Student: The target is a bacterial glycine-rich cell wall structural protein.

Target sequence: MKVMLATKGSALDSEIDDRFARAGYFLIYDDETQHLDVIDNSKQLSHGAGPQAVQIAIDNACCCLLSAIPGENAIKAIKSAGIEVYEAVGLSASQALEKLKTNQLKKL

Starting antibody Fv, with heavy (HC) and light (LC) chains each numbered sequentially: VH: EVQLVQSGAEVKKPGSSVKVSCKASGYTFTDYYMHWVRQAPGQGLEWIGEIDPEDGDTNYNQKFKDRATLTVDKSTSTAYMELSSLRSEDTAVYYCARAPDVYGSNDEEVIWGQGTLVTVSS VL: DIQMTQSPSSVSASVGDRVTITCKASQGILVFLAWYQQKPGKSPKLLIYAANILQSGVPSRFSDSGSGTDFTLTISSLQPEDFATYFCQQYYSFLITFGGGTKVEIK

In silico complex, binder last:
Amino acid sequence: MKVMLATKGSALDSEIDDRFARAGYFLIYDDETQHLDVIDNSKQLSHGAGPQAVQIAIDNACCCLLSAIPGENAIKAIKSAGIEVYEAVGLSASQALEKLKTNQLKKL
Amino acid sequence: EVQLVQSGAEVKKPGSSVKVSCKASGYTFTDYYMHWVRQAPGQGLEWIGEIDPEDGDTNYNQKFKDRATLTVDKSTSTAYMELSSLRSEDTAVYYCARAPDVYGSNDEEVIWGQGTLVTVSS
Amino acid sequence: DIQMTQSPSSVSASVGDRVTITCKASQGILVFLAWYQQKPGKSPKLLIYAANILQSGVPSRFSDSGSGTDFTLTISSLQPEDFATYFCQQYYSFLITFGGGTKVEIK
Repeated sequence: MKVMLATKGSALDSEIDDRFARAGYFLIYDDETQHLDVIDNSKQLSHGAGPQAVQIAIDNACCCLLSAIPGENAIKAIKSAGIEVYEAVGLSASQALEKLKTNQLKKL
Repeated sequence: EVQLVQSGAEVKKPGSSVKVSCKASGYTFTDYYMHWVRQAPGQGLEWIGEIDPEDGDTNYNQKFKDRATLTVDKSTSTAYMELSSLRSEDTAVYYCARAPDVYGSNDEEVIWGQGTLVTVSS
Repeated sequence: DIQMTQSPSSVSASVGDRVTITCKASQGILVFLAWYQQKPGKSPKLLIYAANILQSGVPSRFSDSGSGTDFTLTISSLQPEDFATYFCQQYYSFLITFGGGTKVEIK
């Protein structure tokens, strides 16, 4: 299964960004292959960030989003696509993944 | 109270320009995109463009790209829409509107200005 | 551009009637759809966003169903203050577009 993380940096030791749609990076982690795709979002400059971020999760067939609390519009879209949202601010991407595996994240 | 107060109605001749102002109050001006929308008499709404007040970055409806200019003055929390080379079909009510925060924060109300009637006639 | 096709263009109705208005997008927009009410001489008022979330202070007789491309605004029991023009709007794309509007008139 693939997990999307909204992070400040491009590596698994990067912190979860305190913003969802305007996070510095989106990491797509495949839990089965341990493959990491990195989407550079640092040049996201203006409008439409929420819908674009949601579309990335959908296009990559992510099961789960680990991020700051998305806005209500984004949460609605993500959930309607069957993607679960977990609050992960205060963690690194690797810590968030570990807590997801042990069911220690707050599901939104 | 969040408010967008627009400048008054204007009567213009074809070929001239108009600049409509939109003064924001009651919120942090740079946190939200400002949109401009117009409505010809008896017609639907037409999006002109948007501006990020933080850095002045703009996006325009292609129909208006060559004639519309959106700017802001952060010191007065005021947005401006200038439309040049006016034609009679530009007669409309022009609105500014504050969009919801798209950074994934709170779901906040879309706020509209009261509208500015621009009449283009010879 | 994402075209928003709204129907009907007008409807005549009486107080207490159920009114439905449809909005179709030319491509998928997920749930990034809003509905507005506009009375003559007034600016638009947001009713519903994210397809089916009521804006604060909006009466529960207003609802929306749908996602993707097909959306329906329903007024379950029309009140005198509901005679107005209604617009849908997509905000999936940065190029915001509106439906053509539906005028709800007194029968």

Every structure and effect described here comes from computational prediction, not measurement.

HC Gly104, in CDR-H3, has no steady target contact. What is the expected binding outcome of G104E?

Tutor: Likely comparable to the start, which remains the running best. The glutamate lies against target Arg19, Phe20 and Ala21 and hydrogen-bonds to the backbone from Phe20 to Arg22. HC Tyr103 trades target Arg22 for other partners, so gains and losses may cancel.

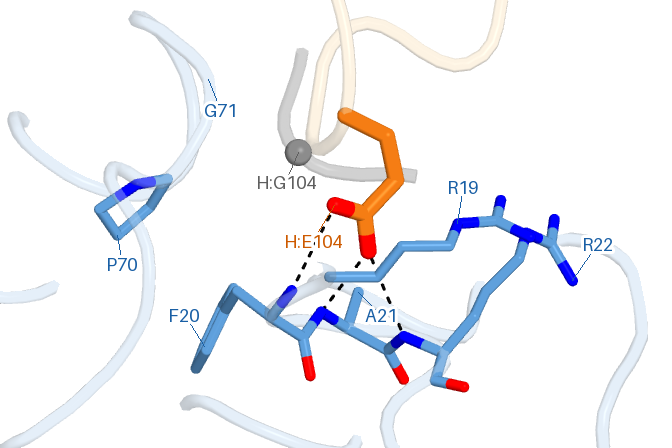
HC G104E near target Arg19 to Arg22, with the old side chain gray, the new one orange and target residues blue. Each close-up shows one of several predicted models, with close polar atoms joined by dashes; some don't hold up in repeat predictions, and the text doesn't count them.

Student: LC Tyr92 hydrogen-bonds to target Gln55. With LC Y92W and HC G104L together, does the binder attach better?

Tutor: No, it is predicted to attach far less well. The mutant has no reliable pose, so contacts cannot show which larger side chain is responsible.

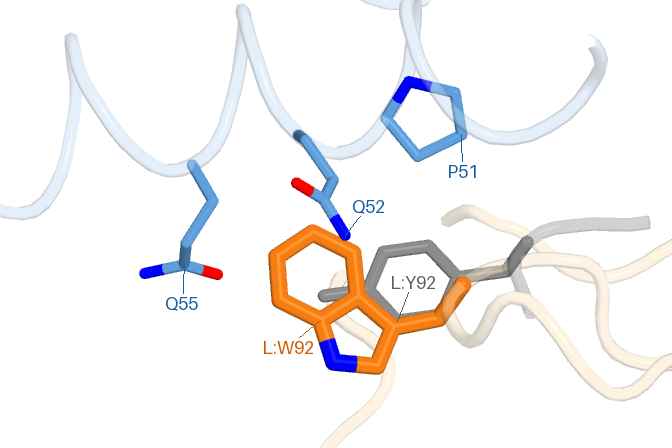
LC Y92W near target Pro51, Gln52 and Gln55.

Student: LC Asn52 hydrogen-bonds to target Lys76, and LC Phe94 grazes target His47. Are N52G and F94A likely to reinforce the interaction?

Tutor: Yes, it is likely reinforced, and both carry forward. The new residues only brush those partners, but the backbone of LC Ala50 and Ala51 now hydrogen-bonds to target Lys76. Glycine may let CDR-L2 settle around the lysine, although neither mutation is tested alone.

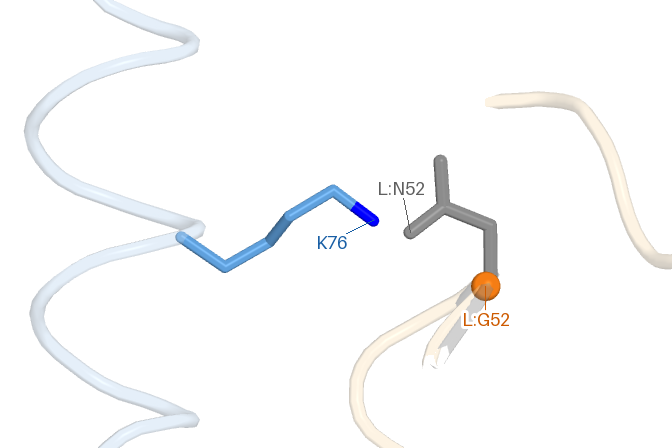
LC N52G beside target Lys76.

Student: In this background, HC Gly104 skims target Gly71. How is G104E expected to compare with the running best?

Tutor: Binding is likely much impaired. The glutamate again reaches target Arg19 and the backbone from Phe20 to Arg22, and these contacts do not explain the drop. A mutation tolerated in one background can be costly in another.

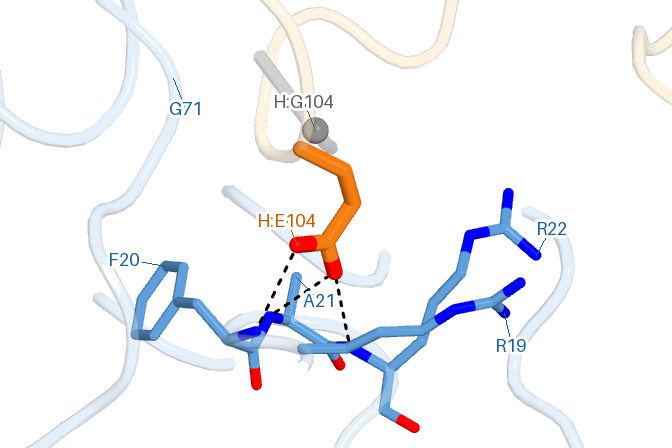
HC G104E with target Arg19 to Arg22 and Gly71.

Student: HC Tyr33 rests against target Ser46 and His47 and hydrogen-bonds to the nearby backbone, while LC Leu30 meets target Ile58. Do HC Y33L and LC L30N improve attachment?

Tutor: No, predicted attachment is far weaker. HC Leu33 still touches target His47 but has no hydroxyl for hydrogen bonding, and polar LC Asn30 hardly reaches target Ile58. Either loss could matter.

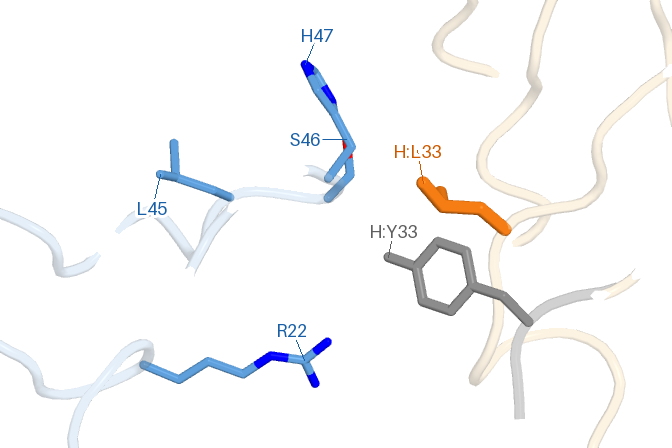
HC Y33L near target Leu45, Ser46 and His47.

Student: LC Phe32, in CDR-L1, sits against target Pro51, Asn73 and Ala77. Is F32L likely to strengthen the interaction?

Tutor: No, it likely undermines it severely, and no dependable pose emerges. This single mutation suggests that a broad, flat ring fills the space between these helical residues better than a branched leucine.

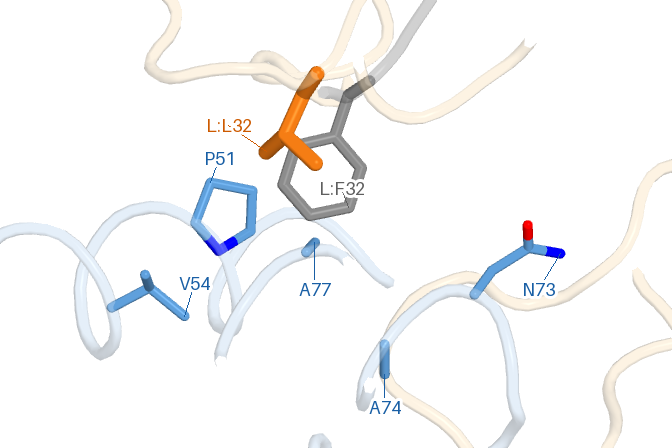
LC F32L among target Pro51, Val54, Asn73 and Ala77.

Student: HC Glu50 hydrogen-bonds to target His47, and LC Val31 contacts target Lys76 and Ala77. What is expected of HC E50Q with LC V31W?

Tutor: Binding is likely far poorer than the running best, with the pose uncertain. Tryptophan may crowd the helix, or neutral glutamine may be a poorer partner for histidine. This pair cannot separate the two.

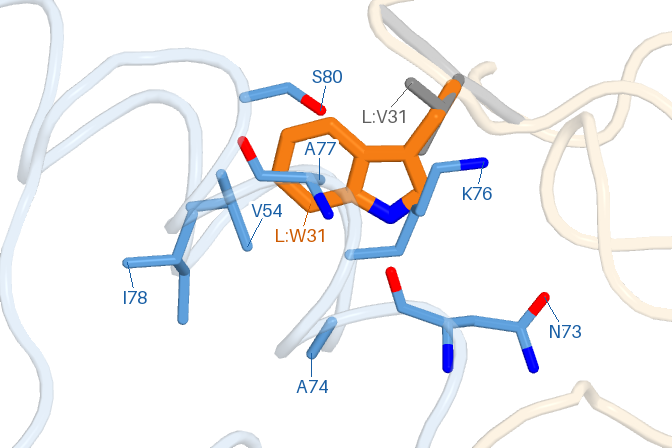
LC V31W, overlaid on the earlier design's pose, near target Lys76, Ala77 and Ser80.

Student: HC Tyr103 lies along target Ala21 and Gly48 to Pro51. Does the binder attach better after Y103E?

Tutor: Yes, it is predicted to, and this becomes the running best. The glutamate keeps only the Ala21 contact, while LC Leu30 gains target Val54. An acid may suit the neighborhood of target Arg19 and Arg22, though no salt bridge from it appears.

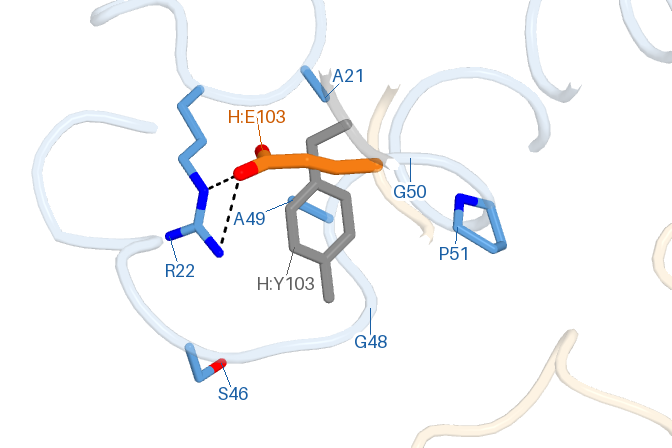
HC Y103E near target Ala21, Arg22 and Gly48 to Pro51.

Student: LC Phe32 still meets target Pro51, Asn73 and Ala77. Would F32Y reinforce the interaction?

Tutor: No, it is likely left as is, so phenylalanine stays. Tyrosine keeps the same partners. Alongside the leucine result, this suggests that the ring matters and the hydroxyl adds little.

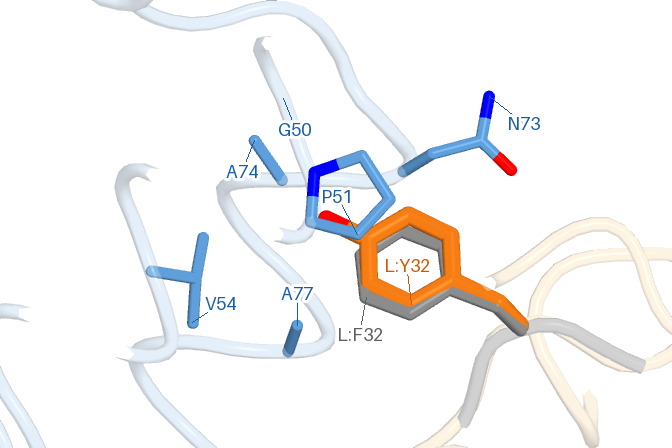
LC F32Y among target Pro51, Asn73 and Ala77.

Student: HC Glu103 touches target Ala21, and LC Tyr91 both presses against and hydrogen-bonds to target Asn73. What is the expected outcome of HC E103D with LC Y91H?

Tutor: Binding is likely greatly impaired. The aspartate hydrogen-bonds to the backbone of target Ala21, but the histidine makes only glancing contact with target Pro51 and Asn73. Losing tyrosine's hold on Asn73 is a plausible cause, though it is not isolated.

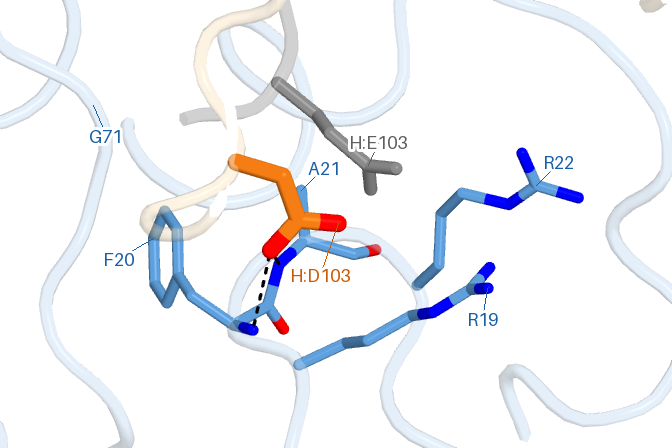
HC E103D near target Arg19 to Arg22, with the old binder overlaid on the new pose.

Student: Next to that Glu103, HC Gly104 brushes target Gly71 and Glu72. Does pairing HC E103D with G104E improve attachment?

Tutor: Yes, modelled attachment improves, and both join the running best. Each acid forms a salt bridge with target Arg22, and HC Asp103 also hydrogen-bonds to the target backbone from Gly48 to Gly50. Such a glycine-rich stretch leaves backbone amides accessible, which may suit a carboxylate. Both mutations also occur in much poorer mutants, so the benefit seems to depend on context.

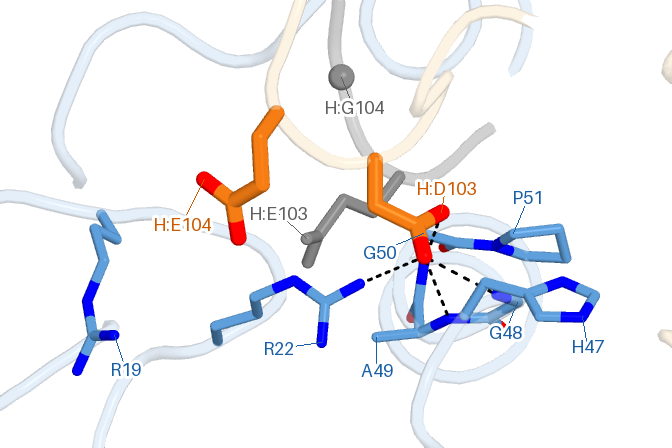
HC E103D and G104E near target Arg22 and Gly48 to Gly50.

Student: HC Ser105 only grazes target Gly71. Is S105G likely to reinforce binding?

Tutor: No, it is likely unchanged, and serine stays. Glycine merely skims target Gly71 and Glu72. The hydrogen bond from HC Glu50 to target His47 disappears, so it may be dispensable here.

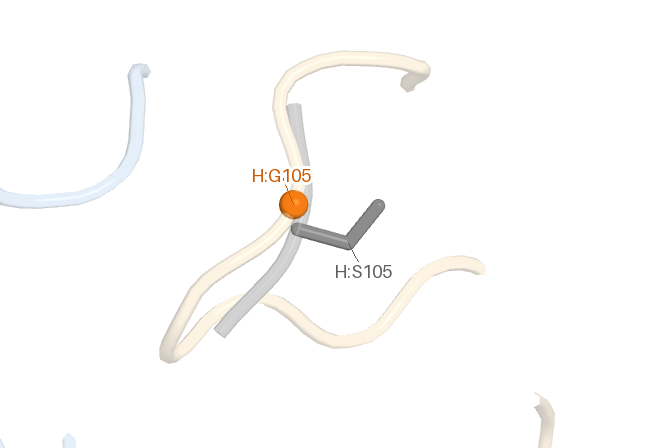
HC S105G, with no target residue close enough to draw.

Student: LC Leu30 contacts target Val54 and Ile58, and LC Ile53 contacts target Glu72. How should L30F with I53V compare with the running best?

Tutor: Likely far worse, with no trustworthy pose to inspect. Phenylalanine could be too bulky for that hydrophobic patch, or valine too short to reach its partner.

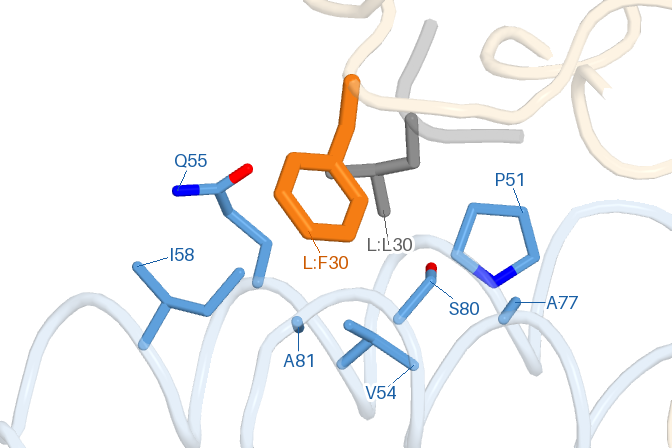
LC L30F near target Val54, Gln55 and Ile58.

Student: HC Glu104 forms a salt bridge with target Arg22, while HC Ser105 hardly meets target Gly71. Does the binder attach better after E104G and S105T?

Tutor: No, it is predicted to attach about as before, and neither is kept. The salt bridge goes, and the threonine finds no steady partner. New hydrogen bonds from HC Tyr33 to target Arg22 and from HC Asp57 to target Ser46 may compensate.

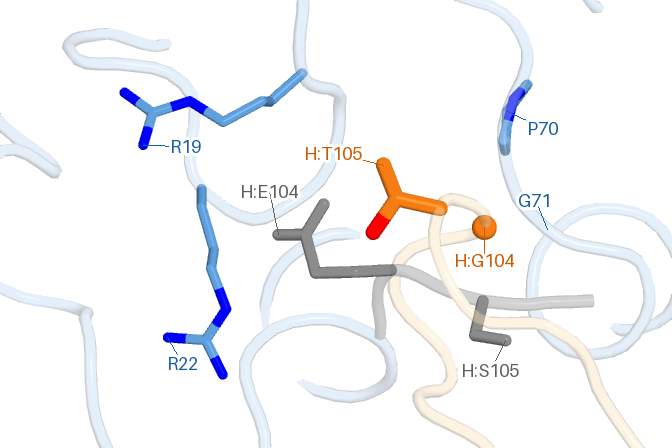
HC E104G and S105T near target Arg19, Arg22, Pro70 and Gly71.

Student: LC Tyr49, a framework residue, leans on target Glu72 and hydrogen-bonds to it. Is Y49D likely to strengthen the interaction?

Tutor: No, it likely weakens it greatly. The aspartate hydrogen-bonds to target Asn73 instead, LC Tyr91 loses its packing there, and HC Glu104 loses its salt bridge. Replacing a ring with a negative charge near target Glu72 probably adds repulsion while removing contact.

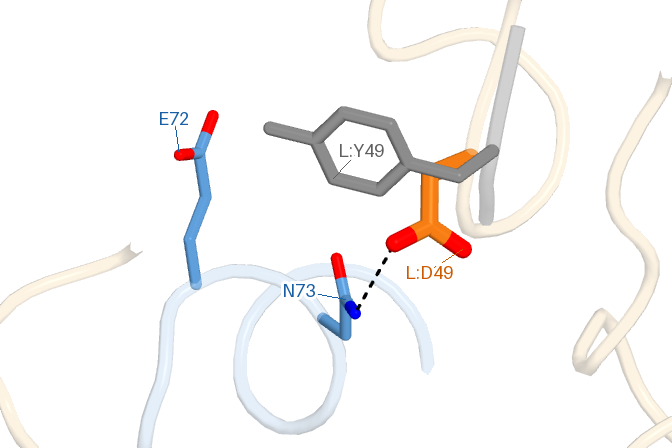
LC Y49D beside target Glu72 and Asn73.

Student: LC Ala50 nestles against target Asn73 and Lys76, with its backbone hydrogen-bonded to the lysine. What is expected of A50S?

Tutor: Binding is likely much impaired. Serine adds a hydrogen bond to target Asn73, but LC Tyr49 and HC Asn106 lose their hold on target Glu72. Even a small hydroxyl may disturb a snug site by more than its new bond repays.

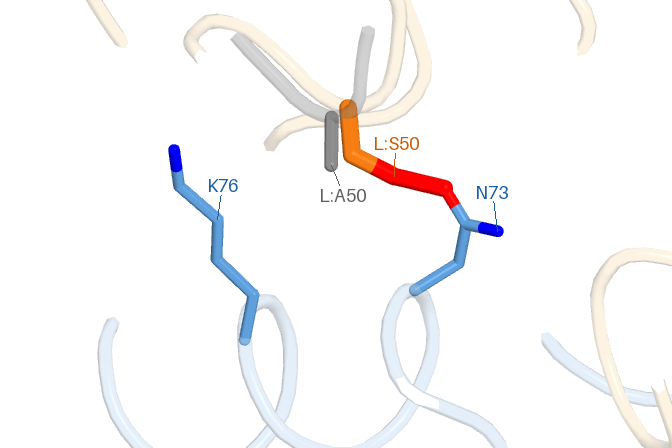
LC A50S beside target Asn73 and Lys76.

Student: HC Glu109, in CDR-H3, makes no lasting target contact. Does E109L improve attachment?

Tutor: Yes, it is predicted to, and it carries forward. Leucine has no steady contact either, but the pose shifts. HC Tyr33 hydrogen-bonds to target Arg22, and HC Asp57 to target Ser46 and His47, while HC Asp101 and Glu104 lose their salt bridges to Arg22. The effect is presumably indirect, perhaps through the loop's shape or charge.

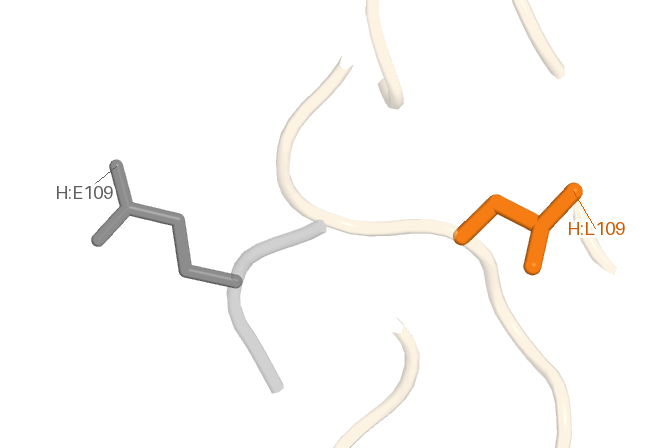
HC E109L, with the old binder overlaid on the new pose and no target residue close enough to draw.

Student: HC Tyr33 now engages target Arg22, Ser46 and His47, and LC Phe32 meets target Pro51, Val54, Asn73 and Ala77. Are HC Y33L and LC F32L likely to reinforce the interaction?

Tutor: No, it is likely badly undermined. HC Leu33 keeps only target His47, and LC Leu32 loses target Val54 and Ala77. This fits the earlier leucine mutants, although the HC mutation is never tested alone.

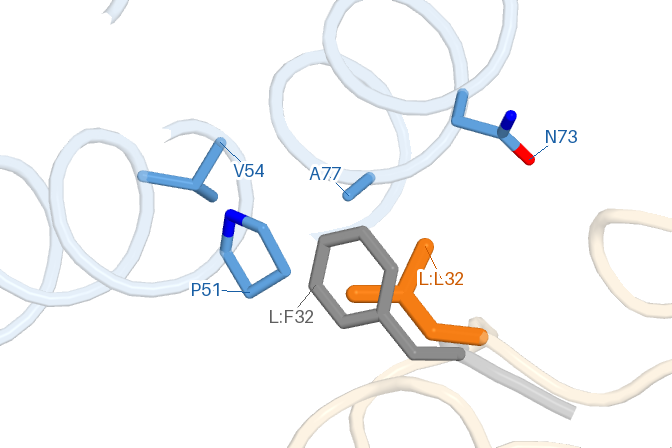
LC F32L among target Pro51, Val54, Asn73 and Ala77.

Student: Which design ranks highest overall?

Tutor: The one carrying LC N52G and F94A with HC Y103D, G104E and E109L. It is predicted to bind far better than the start, with a confidently modelled interface.

Its sequence is: VH: EVQLVQSGAEVKKPGSSVKVSCKASGYTFTDYYMHWVRQAPGQGLEWIGEIDPEDGDTNYNQKFKDRATLTVDKSTSTAYMELSSLRSEDTAVYYCARAPDVDESNDELVIWGQGTLVTVSS VL: DIQMTQSPSSVSASVGDRVTITCKASQGILVFLAWYQQKPGKSPKLLIYAAGILQSGVPSRFSDSGSGTDFTLTISSLQPEDFATYFCQQYYSALITFGGGTKVEIK

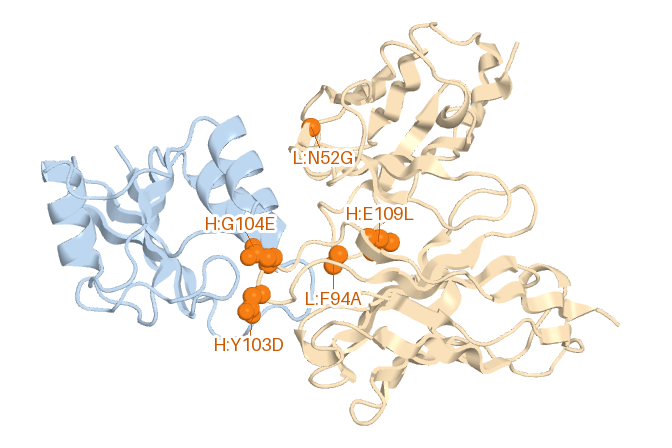
The whole final complex, with the target pale blue, the binder pale orange and side chains that differ from the start as orange spheres.

Student: What does this target want from a binder?

Tutor: Along the target's helices, the predictions favor aromatic LC residues: phenylalanine or tyrosine at 32 against Pro51, Asn73 and Ala77, and tyrosines at 49, 91 and 92 to hydrogen-bond with Glu72, Asn73 and Gln55, respectively. They also favor moderate hydrophobic side chains at LC 30 and 31, and small residues at LC 50 and 52, where the loop's backbone meets target Lys76. The evidence is firmest at LC 32, 49 and 50, each of which is mutated alone.

At the target's loops, they favor polar partners for Arg22, Ser46 and His47, supplied by HC Tyr33, Glu50 and Asp57. In CDR-H3 they prefer an acid at 103 and leucine at 109, though no particular salt bridge appears essential.

They argue against leucine in place of the LC 32 ring, an acid at LC 49 and serine at LC 50, and less certainly against extra bulk at LC 30, 31 or 92. An added hydrogen bond is not enough to predict a gain, so each mutation needs judging in the background that will carry it.